# Exploring a minibinder for a Trichoplax thioredoxin domain protein

The target is thioredoxin domain-containing protein 17 from Trichoplax.

Target sequence: MARLAVVGLKELLQVIAENKSRYTTIFVKYYGDYDDHGLSWCPDCVKAEPIIDKIFSELKDNVLLVSCAVGDRPKWKDQENEFRKHEIIQLKSIPTLIEWGTVRYFT

Starting binder: NKLMKMMKEMERLAEAGDDEKLEAKMRAFAQAAAEIAEEEGLEASPRIEEDENGKASALTFEGPLPGESDEPRKFRVDKNEYKAKRNQ

Folding the sequences together gives this model.
Amino acid sequence: MARLAVVGLKELLQVIAENKSRYTTIFVKYYGDYDDHGLSWCPDCVKAEPIIDKIFSELKDNVLLVSCAVGDRPKWKDQENEFRKHEIIQLKSIPTLIEWGTVRYFT
Amino acid sequence: NKLMKMMKEMERLAEAGDDEKLEAKMRAFAQAAAEIAEEEGLEASPRIEEDENGKASALTFEGPLPGESDEPRKFRVDKNEYKAKRNQ
């Protein structure tokens, strides 16, 4: 399996489009931006990291995990955040783990 | 030239083998590049490759650097390439 990290919606959509024919399954992890010390401002995202890492360490080679930063705390709390407003994503909370192209959510 | 300073610092940290500071700088660069690209309407593409433990191992960037040349730039820092010194 492979892991990528991107920042923002435009990059997320581009990476998915570029990789959808190469992987059977693409998961997206949405999280809050990292600070200068390598920690997300979102405490729940920090707690979820080792759990998500363990789950994905056991997956096969045909899986891609894309970790997508959705903004710093002010950007995330803004109801006009592009991930909250997106017609399909309609992100309600972070951290959120989903399989792209389905309505399957993992918490 | 904020992004250029970050690029040079990433190379320095990679040469020094400071994996923790390198990872933090890679993520800071990707966040800064995405913000500047959005503000200026540019098509910049920062990507971070992560190892199996979720740690950043390589950063790639393609796109125009704000305030620099109008030509797209390709930039890559790969922690393992610096460690091994075997790759091109």
């Amino acid at each position: 399996m492979a892991r990528l990290a991107v920042v923002g919606l435009k990059e997320l959509l581009q990476v998915i489009a570029e990789n959808k024919s190469r992987y059977t399954t693409i998961f997206v992890k949405y999280y809050g931006d990292y600070d200068d010390h390598g920690l997300s401002w979102c405490p729940d995202c920090v707690k979820a990291e080792p759990i998500i890492d363990k789950i994905f360490s056991e997956l096969k080679d045909n899986v891609l995990l894309v970790s997508c930063a959705v903004g710093d705390r002010p950007k995330w709390k803004d109801q006009e955040n592009e991930f909250r407003k997106h017609e399909i994503i309609q992100l309600k909370s972070i951290p959120t783990l989903i399989e792209w192209g389905t309505v399957r959510y993992f918490t | 030239n904020k992004l250029m300073k970050m690029m040079k610092e990433m190379e320095r940290l990679a040469e020094a083998g400071d994996d923790e500071k390198l990872e933090a700088k890679m993520r800071a660069f990707a966040q800064a590049a995405a913000e500047i690209a959005e503000e200026e309407g540019l098509e910049a593409s920062p990507r971070i490759e992560e190892d199996e433990n979720g740690k950043a191992s390589a950063l790639t960037f393609e796109g125009p650097l704000p305030g620099e040349s109008d030509e797209p730039r390709k930039f890559r820092v790969d922690k393992n390439e610096y460690k091994a010194k075997r790759n091109q």

Every structure and every effect on binding described here comes from computational prediction, not from measurement.

## A30S, S45M and I48Y

In the binder's first strand, I48 rests against target A5 and shares a backbone hydrogen bond with it. Binder S45 grazes target E11 and Q14, while A30, in helix 2, grazes target V7. What happens when all three grow?

The variant comes out far behind in the prediction, with no reliable placement on the target. Tyrosine may be too bulky for the strand pairing, but the three mutations cannot be judged separately.

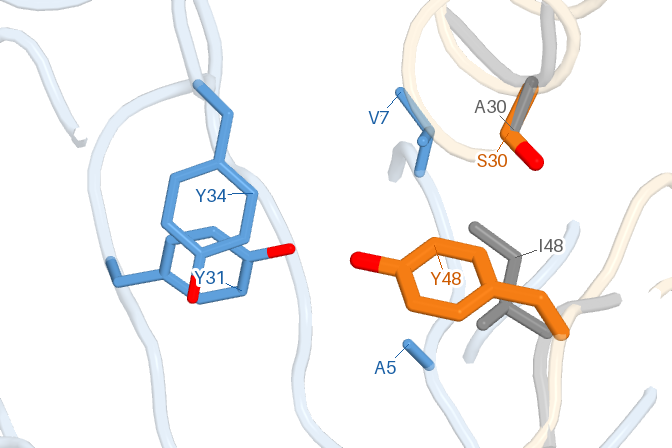
I48Y and A30S near target A5, V7, Y31 and Y34, with old side chains gray, new ones orange and target residues blue. Dashes in these pictures mark polar contacts in a single prediction; some don't hold up in repeat predictions, and the text doesn't count them.

## A28N

A28, in the binder's second helix, makes no lasting contact with the target. Does a polar amide here matter?

The mutation is predicted to be neutral, and the starting design remains the incumbent. N28 does hydrogen bond to the backbone of target D35, but that may only repay the cost of shedding water.

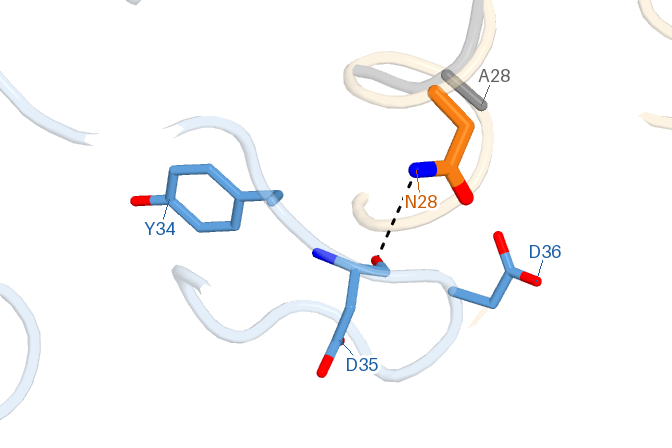
A28N beside target Y34, D35 and D36.

## R27Q

Binder R27, also in helix 2, lies against target Y34. How does the shorter, uncharged glutamine compare?

It is predicted to diminish binding sharply, and the model finds no convincing complex. Arginine's long chain and flat, charged tip probably suit the aromatic ring in a way glutamine cannot match.

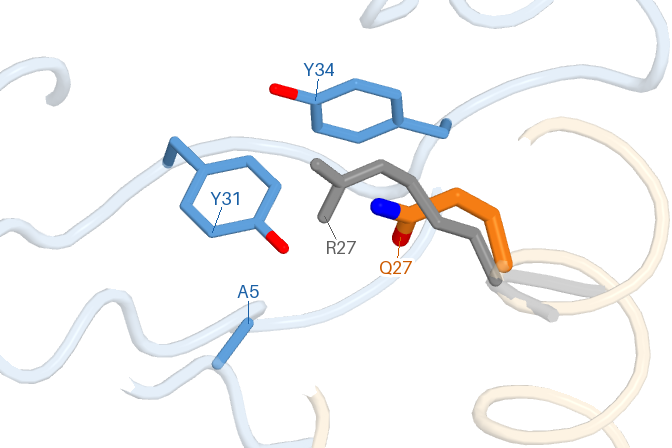
R27Q laid onto the incumbent's pose, near target A5, Y31 and Y34.

## G54D

G54 sits in a binder loop that brushes target R3 and D53. What does a negative charge do here?

This variant underperforms in silico. D54 forms salt bridges with target R3 and K29, but it also approaches the acidic target residues E49 and D53, and binder E50 loses its own bridge to R3. Repulsion and the lost bridge may outweigh the gains, and the loop may also miss glycine's flexibility.

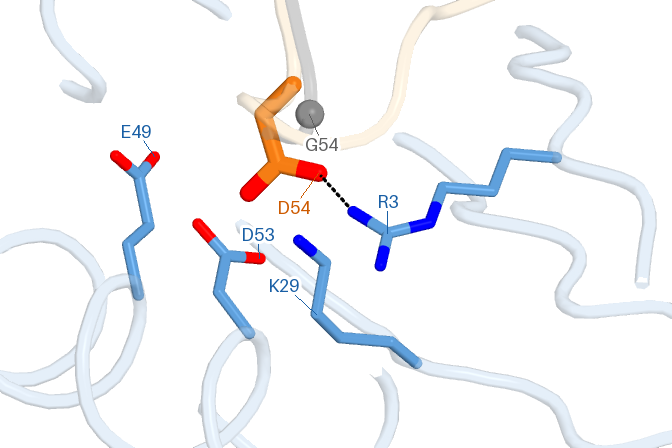
G54D among target R3, K29, E49 and D53.

## P46R, R47Y and G54N

In binder strand 1, R47 forms salt bridges with target E11 and E18 and leans on V15. Binder P46 lightly touches target V6 and E11, as loop residue G54 does target R3 and D53. What follows from replacing all three?

By the model, the variant is much less likely to bind, and it has no dependable docked position. Tyrosine cannot keep arginine's salt bridges, a plausible cause, though either other mutation could contribute.

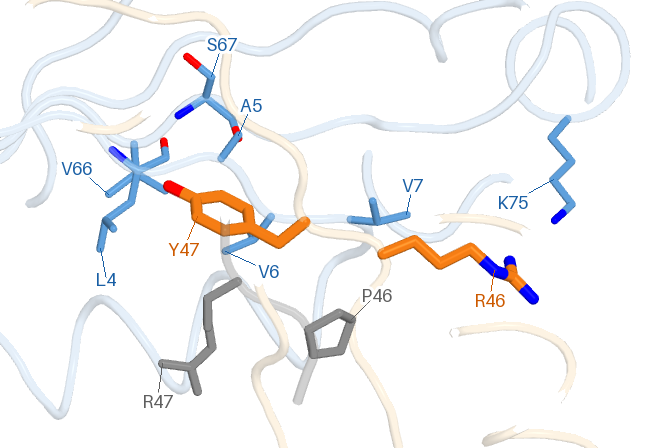
R47Y and P46R laid onto the incumbent's pose, near target L4 to V7, V66, S67 and K75.

## A24I

A24, in binder helix 2, has no regular partner on the target. What does a larger, branched hydrophobic side chain bring?

A24I is predicted to boost binding, and this variant becomes the incumbent. I24 nestles against H37 and G38 in a target loop, probably covering surface that alanine is too short to reach.

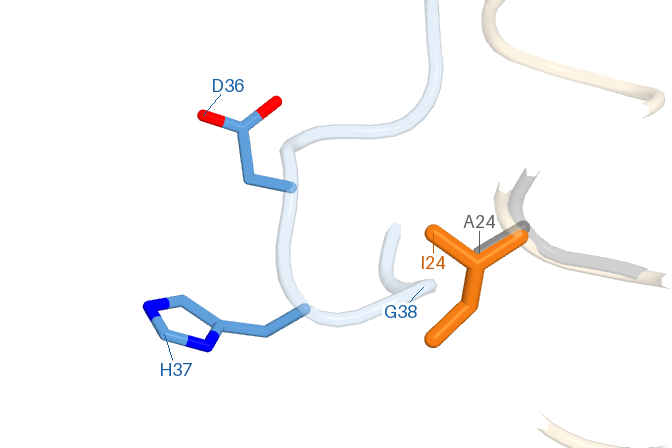
A24I beside target D36, H37 and G38.

## I24V

With binder I24 now lying against target H37 and G38, does trimming it by one carbon make a difference?

The two designs come out about level in the prediction, so isoleucine stays. V24 contacts target D36 instead, and binder S45 gains a hydrogen bond to target E11. The target loop seems to accept either branched hydrophobic residue.

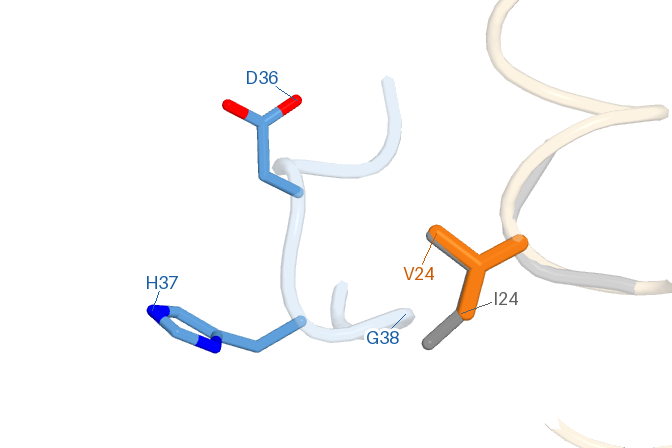
I24V beside target D36, H37 and G38.

## E49Q

Binder E49, in strand 1, rests on target L4. What if it keeps its shape but loses its charge?

The mutation is predicted to be strongly deleterious, leaving the binder without a trustworthy placement. The charge may matter, but the contact with a leucine does not explain why.

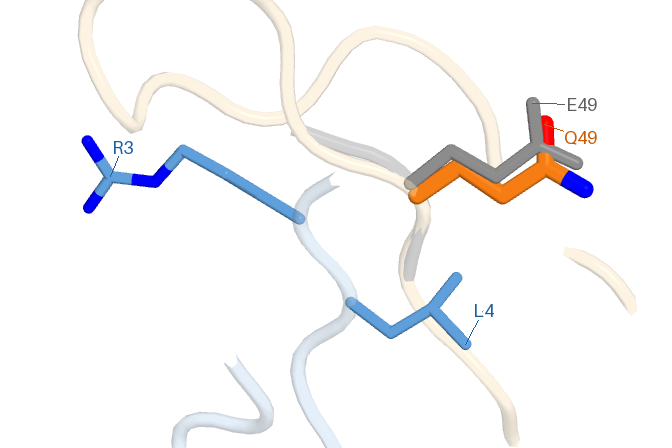
E49Q laid onto the incumbent's pose, near target R3 and L4.

## I24D

Binder I24 presents only hydrocarbon to target H37 and G38. How does aspartate fare in its place?

It falls far behind in the prediction, and no clear binding mode emerges. Since isoleucine and valine both serve, this spot probably prefers a nonpolar group. A carboxylate is costly to strip of water and could be repelled by target D36.

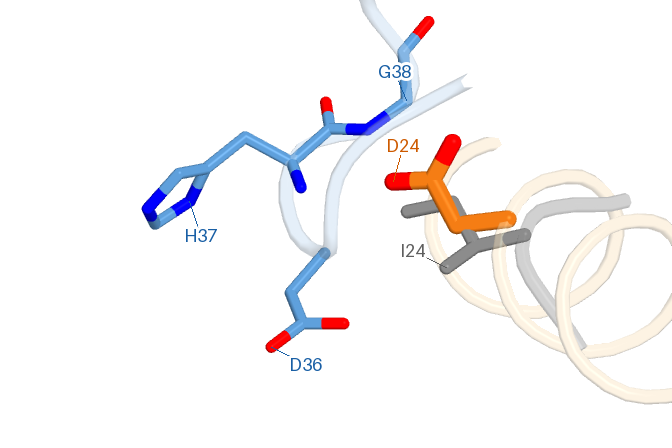
I24D laid onto the incumbent's pose, near target D36, H37 and G38.

## N53Q

Binder loop residue N53 only skims target R3 and D53. Does a longer amide change anything?

The variant performs much like the incumbent in silico and is not kept. Q53 skims the same residues, and binder S45 picks up a hydrogen bond to target E11. Such a marginal contact seems indifferent to the extra length.

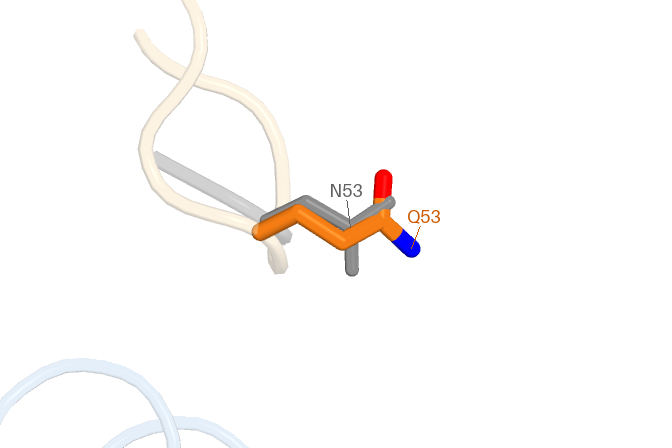
N53Q, with no target residue close enough to draw.

## A28N, E35K and I36T

None of binder A28, E35 and I36, all in helix 2, touches the target consistently. What happens when A28N returns alongside a charge reversal and a more polar position 36?

The combination outperforms the incumbent in silico, and all three mutations join A24I. N28 again bonds to the backbone of target D35, while K35 and T36 find no stable partner. A28N alone is neutral in the starting design, so the contacts do not reveal the source of the gain.

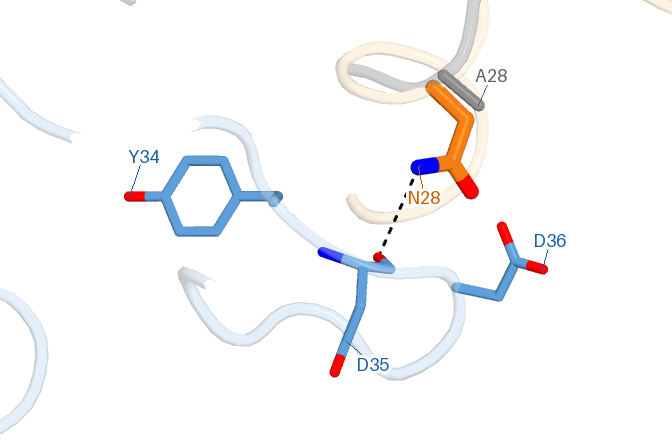
A28N in the triple variant, beside target Y34, D35 and D36.

## E20K

E20 lies early in binder helix 2, without sustained target contact. Does reversing its charge register?

Predicted binding is essentially unchanged, and the incumbent keeps E20. Lysine does not engage the target either, which likely explains the indifference.

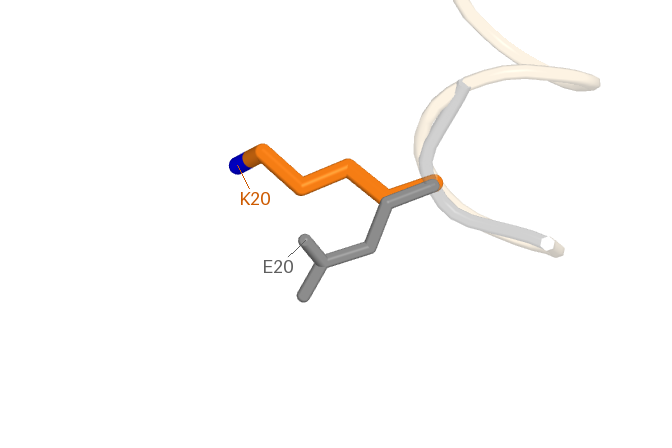
E20K, with no target residue near enough to show.

## D70E

D70 belongs to a binder loop outside the interface. What comes of lengthening this acid?

The mutation is predicted to be neutral and is not carried forward. E70 keeps the charge and stays out of contact, so the target presumably meets much the same surface.

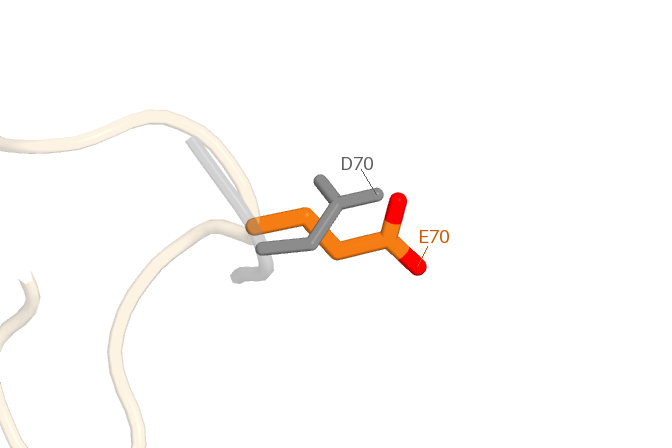
D70E, with no target residue in drawing range.

## G54Y

Binder G54 passes lightly by target R3 and D53. How does its loop respond to a large aromatic ring?

The variant is far less likely to bind, by the model, which cannot settle on a complex. Taken with G54D, this suggests that the loop needs glycine's small size or backbone freedom.

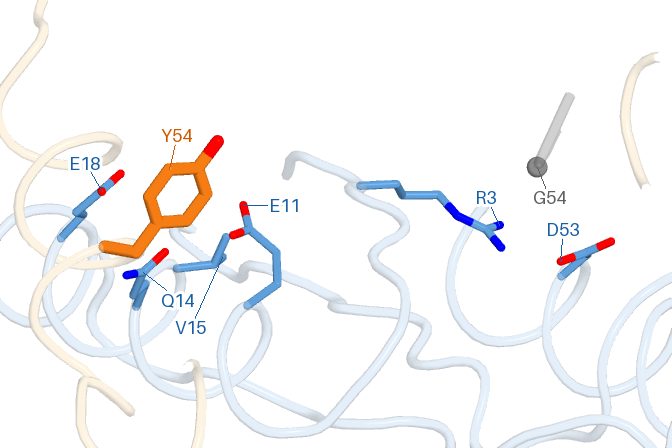
G54Y laid onto the incumbent's pose, with target R3, E11, Q14, V15, E18 and D53.

## T60D

T60, in the binder's second strand, has no persistent target contact. What does an acid do there?

This variant comes out ahead in the prediction and becomes the incumbent. D60 makes no lasting contact either, and binder E50 stops resting on target A5. These contacts do not explain the gain.

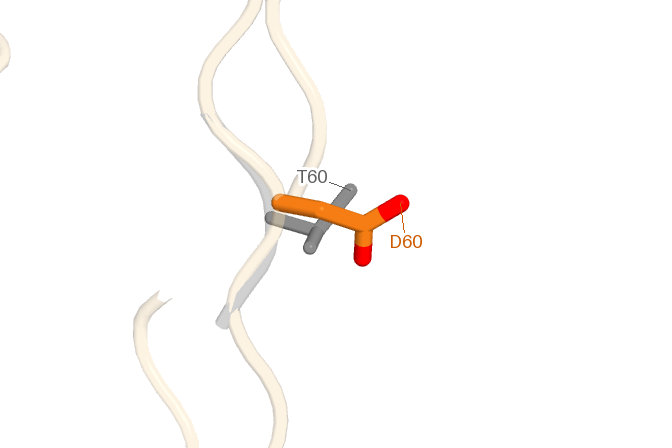
T60D, with no target residue close enough to appear.

## N28W

Binder N28 hydrogen bonds to the backbone of target D35. What if tryptophan takes its place in helix 2?

N28W is predicted to diminish binding greatly. W28 lies against target I52 and L97, and binder R47 no longer packs against target E11. The new partners are outside the incumbent's site, suggesting that the bulky ring favors a different, poorer arrangement.

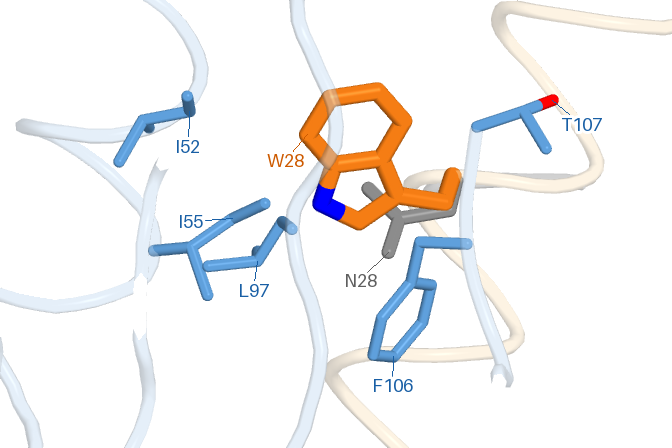
N28W, with the old binder laid onto the new pose, near target I52, I55, L97, F106 and T107.

## Q31M, E38K and E52N

In binder helix 2, Q31 sits against target D33 and Y34 and hydrogen bonds to the Y34 backbone. Binder E38 forms a salt bridge with target K75, and loop residue E52 grazes target R3, D53 and S57. How does changing all three play out?

The variant underperforms heavily in silico, with no credible bound position. Methionine cannot reproduce the amide's hydrogen bond, and K38 would face another positive charge. Either could matter, but no mutation is tested alone.

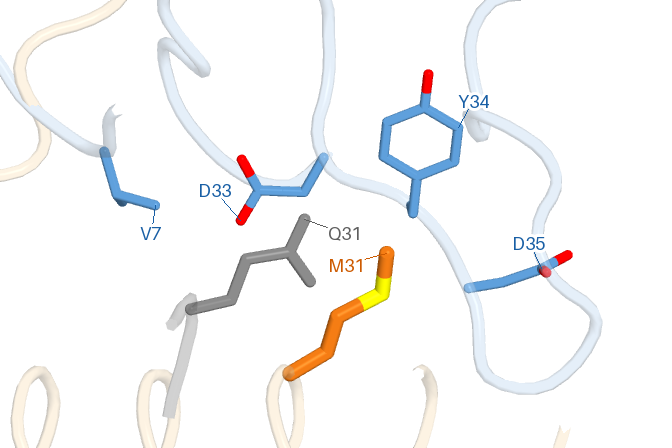
Q31M laid onto the incumbent's pose, near target V7, D33, Y34 and D35.

## The design with A24I, A28N, E35K, I36T and T60D

The best design overall carries these five mutations and comes out far ahead of the start in the prediction, with a confidently modelled interface.

Final binder: NKLMKMMKEMERLAEAGDDEKLEIKMRNFAQAAAKTAEEEGLEASPRIEEDENGKASALDFEGPLPGESDEPRKFRVDKNEYKAKRNQ

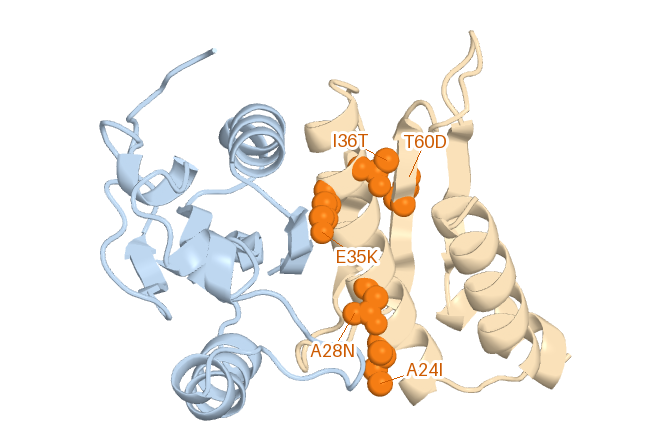
The final complex, with the target pale blue, the binder pale orange and side chains that differ from the start as orange spheres.

## What this target wants from a binder

The predictions favor a binder strand that pairs with the target's backbone, I48 with target A5 and E50 with target R3, while binder E49 rests on target L4. Complementary charges surround this pairing: binder R47 meets target E11 and E18, and binder E38, E43 and E50 meet target K75, K10 and R3, respectively. Binder S45 adds a hydrogen bond to target E11.

Along binder helix 2, they favor a branched hydrophobic residue at 24 against the target's D36 to G38 loop, and arginine at 27 against target Y34. Binder amides N28 and Q31 bond to the target's backbone, and the small A34 fits against target V7, though their individual value is not established.

The predictions argue against an acid at binder position 24, glutamine at 27 or 49, tryptophan at 28 and replacing G54. Variants that alter R47, I48, Q31 or E38 also fare poorly in the model, although each carries other mutations too.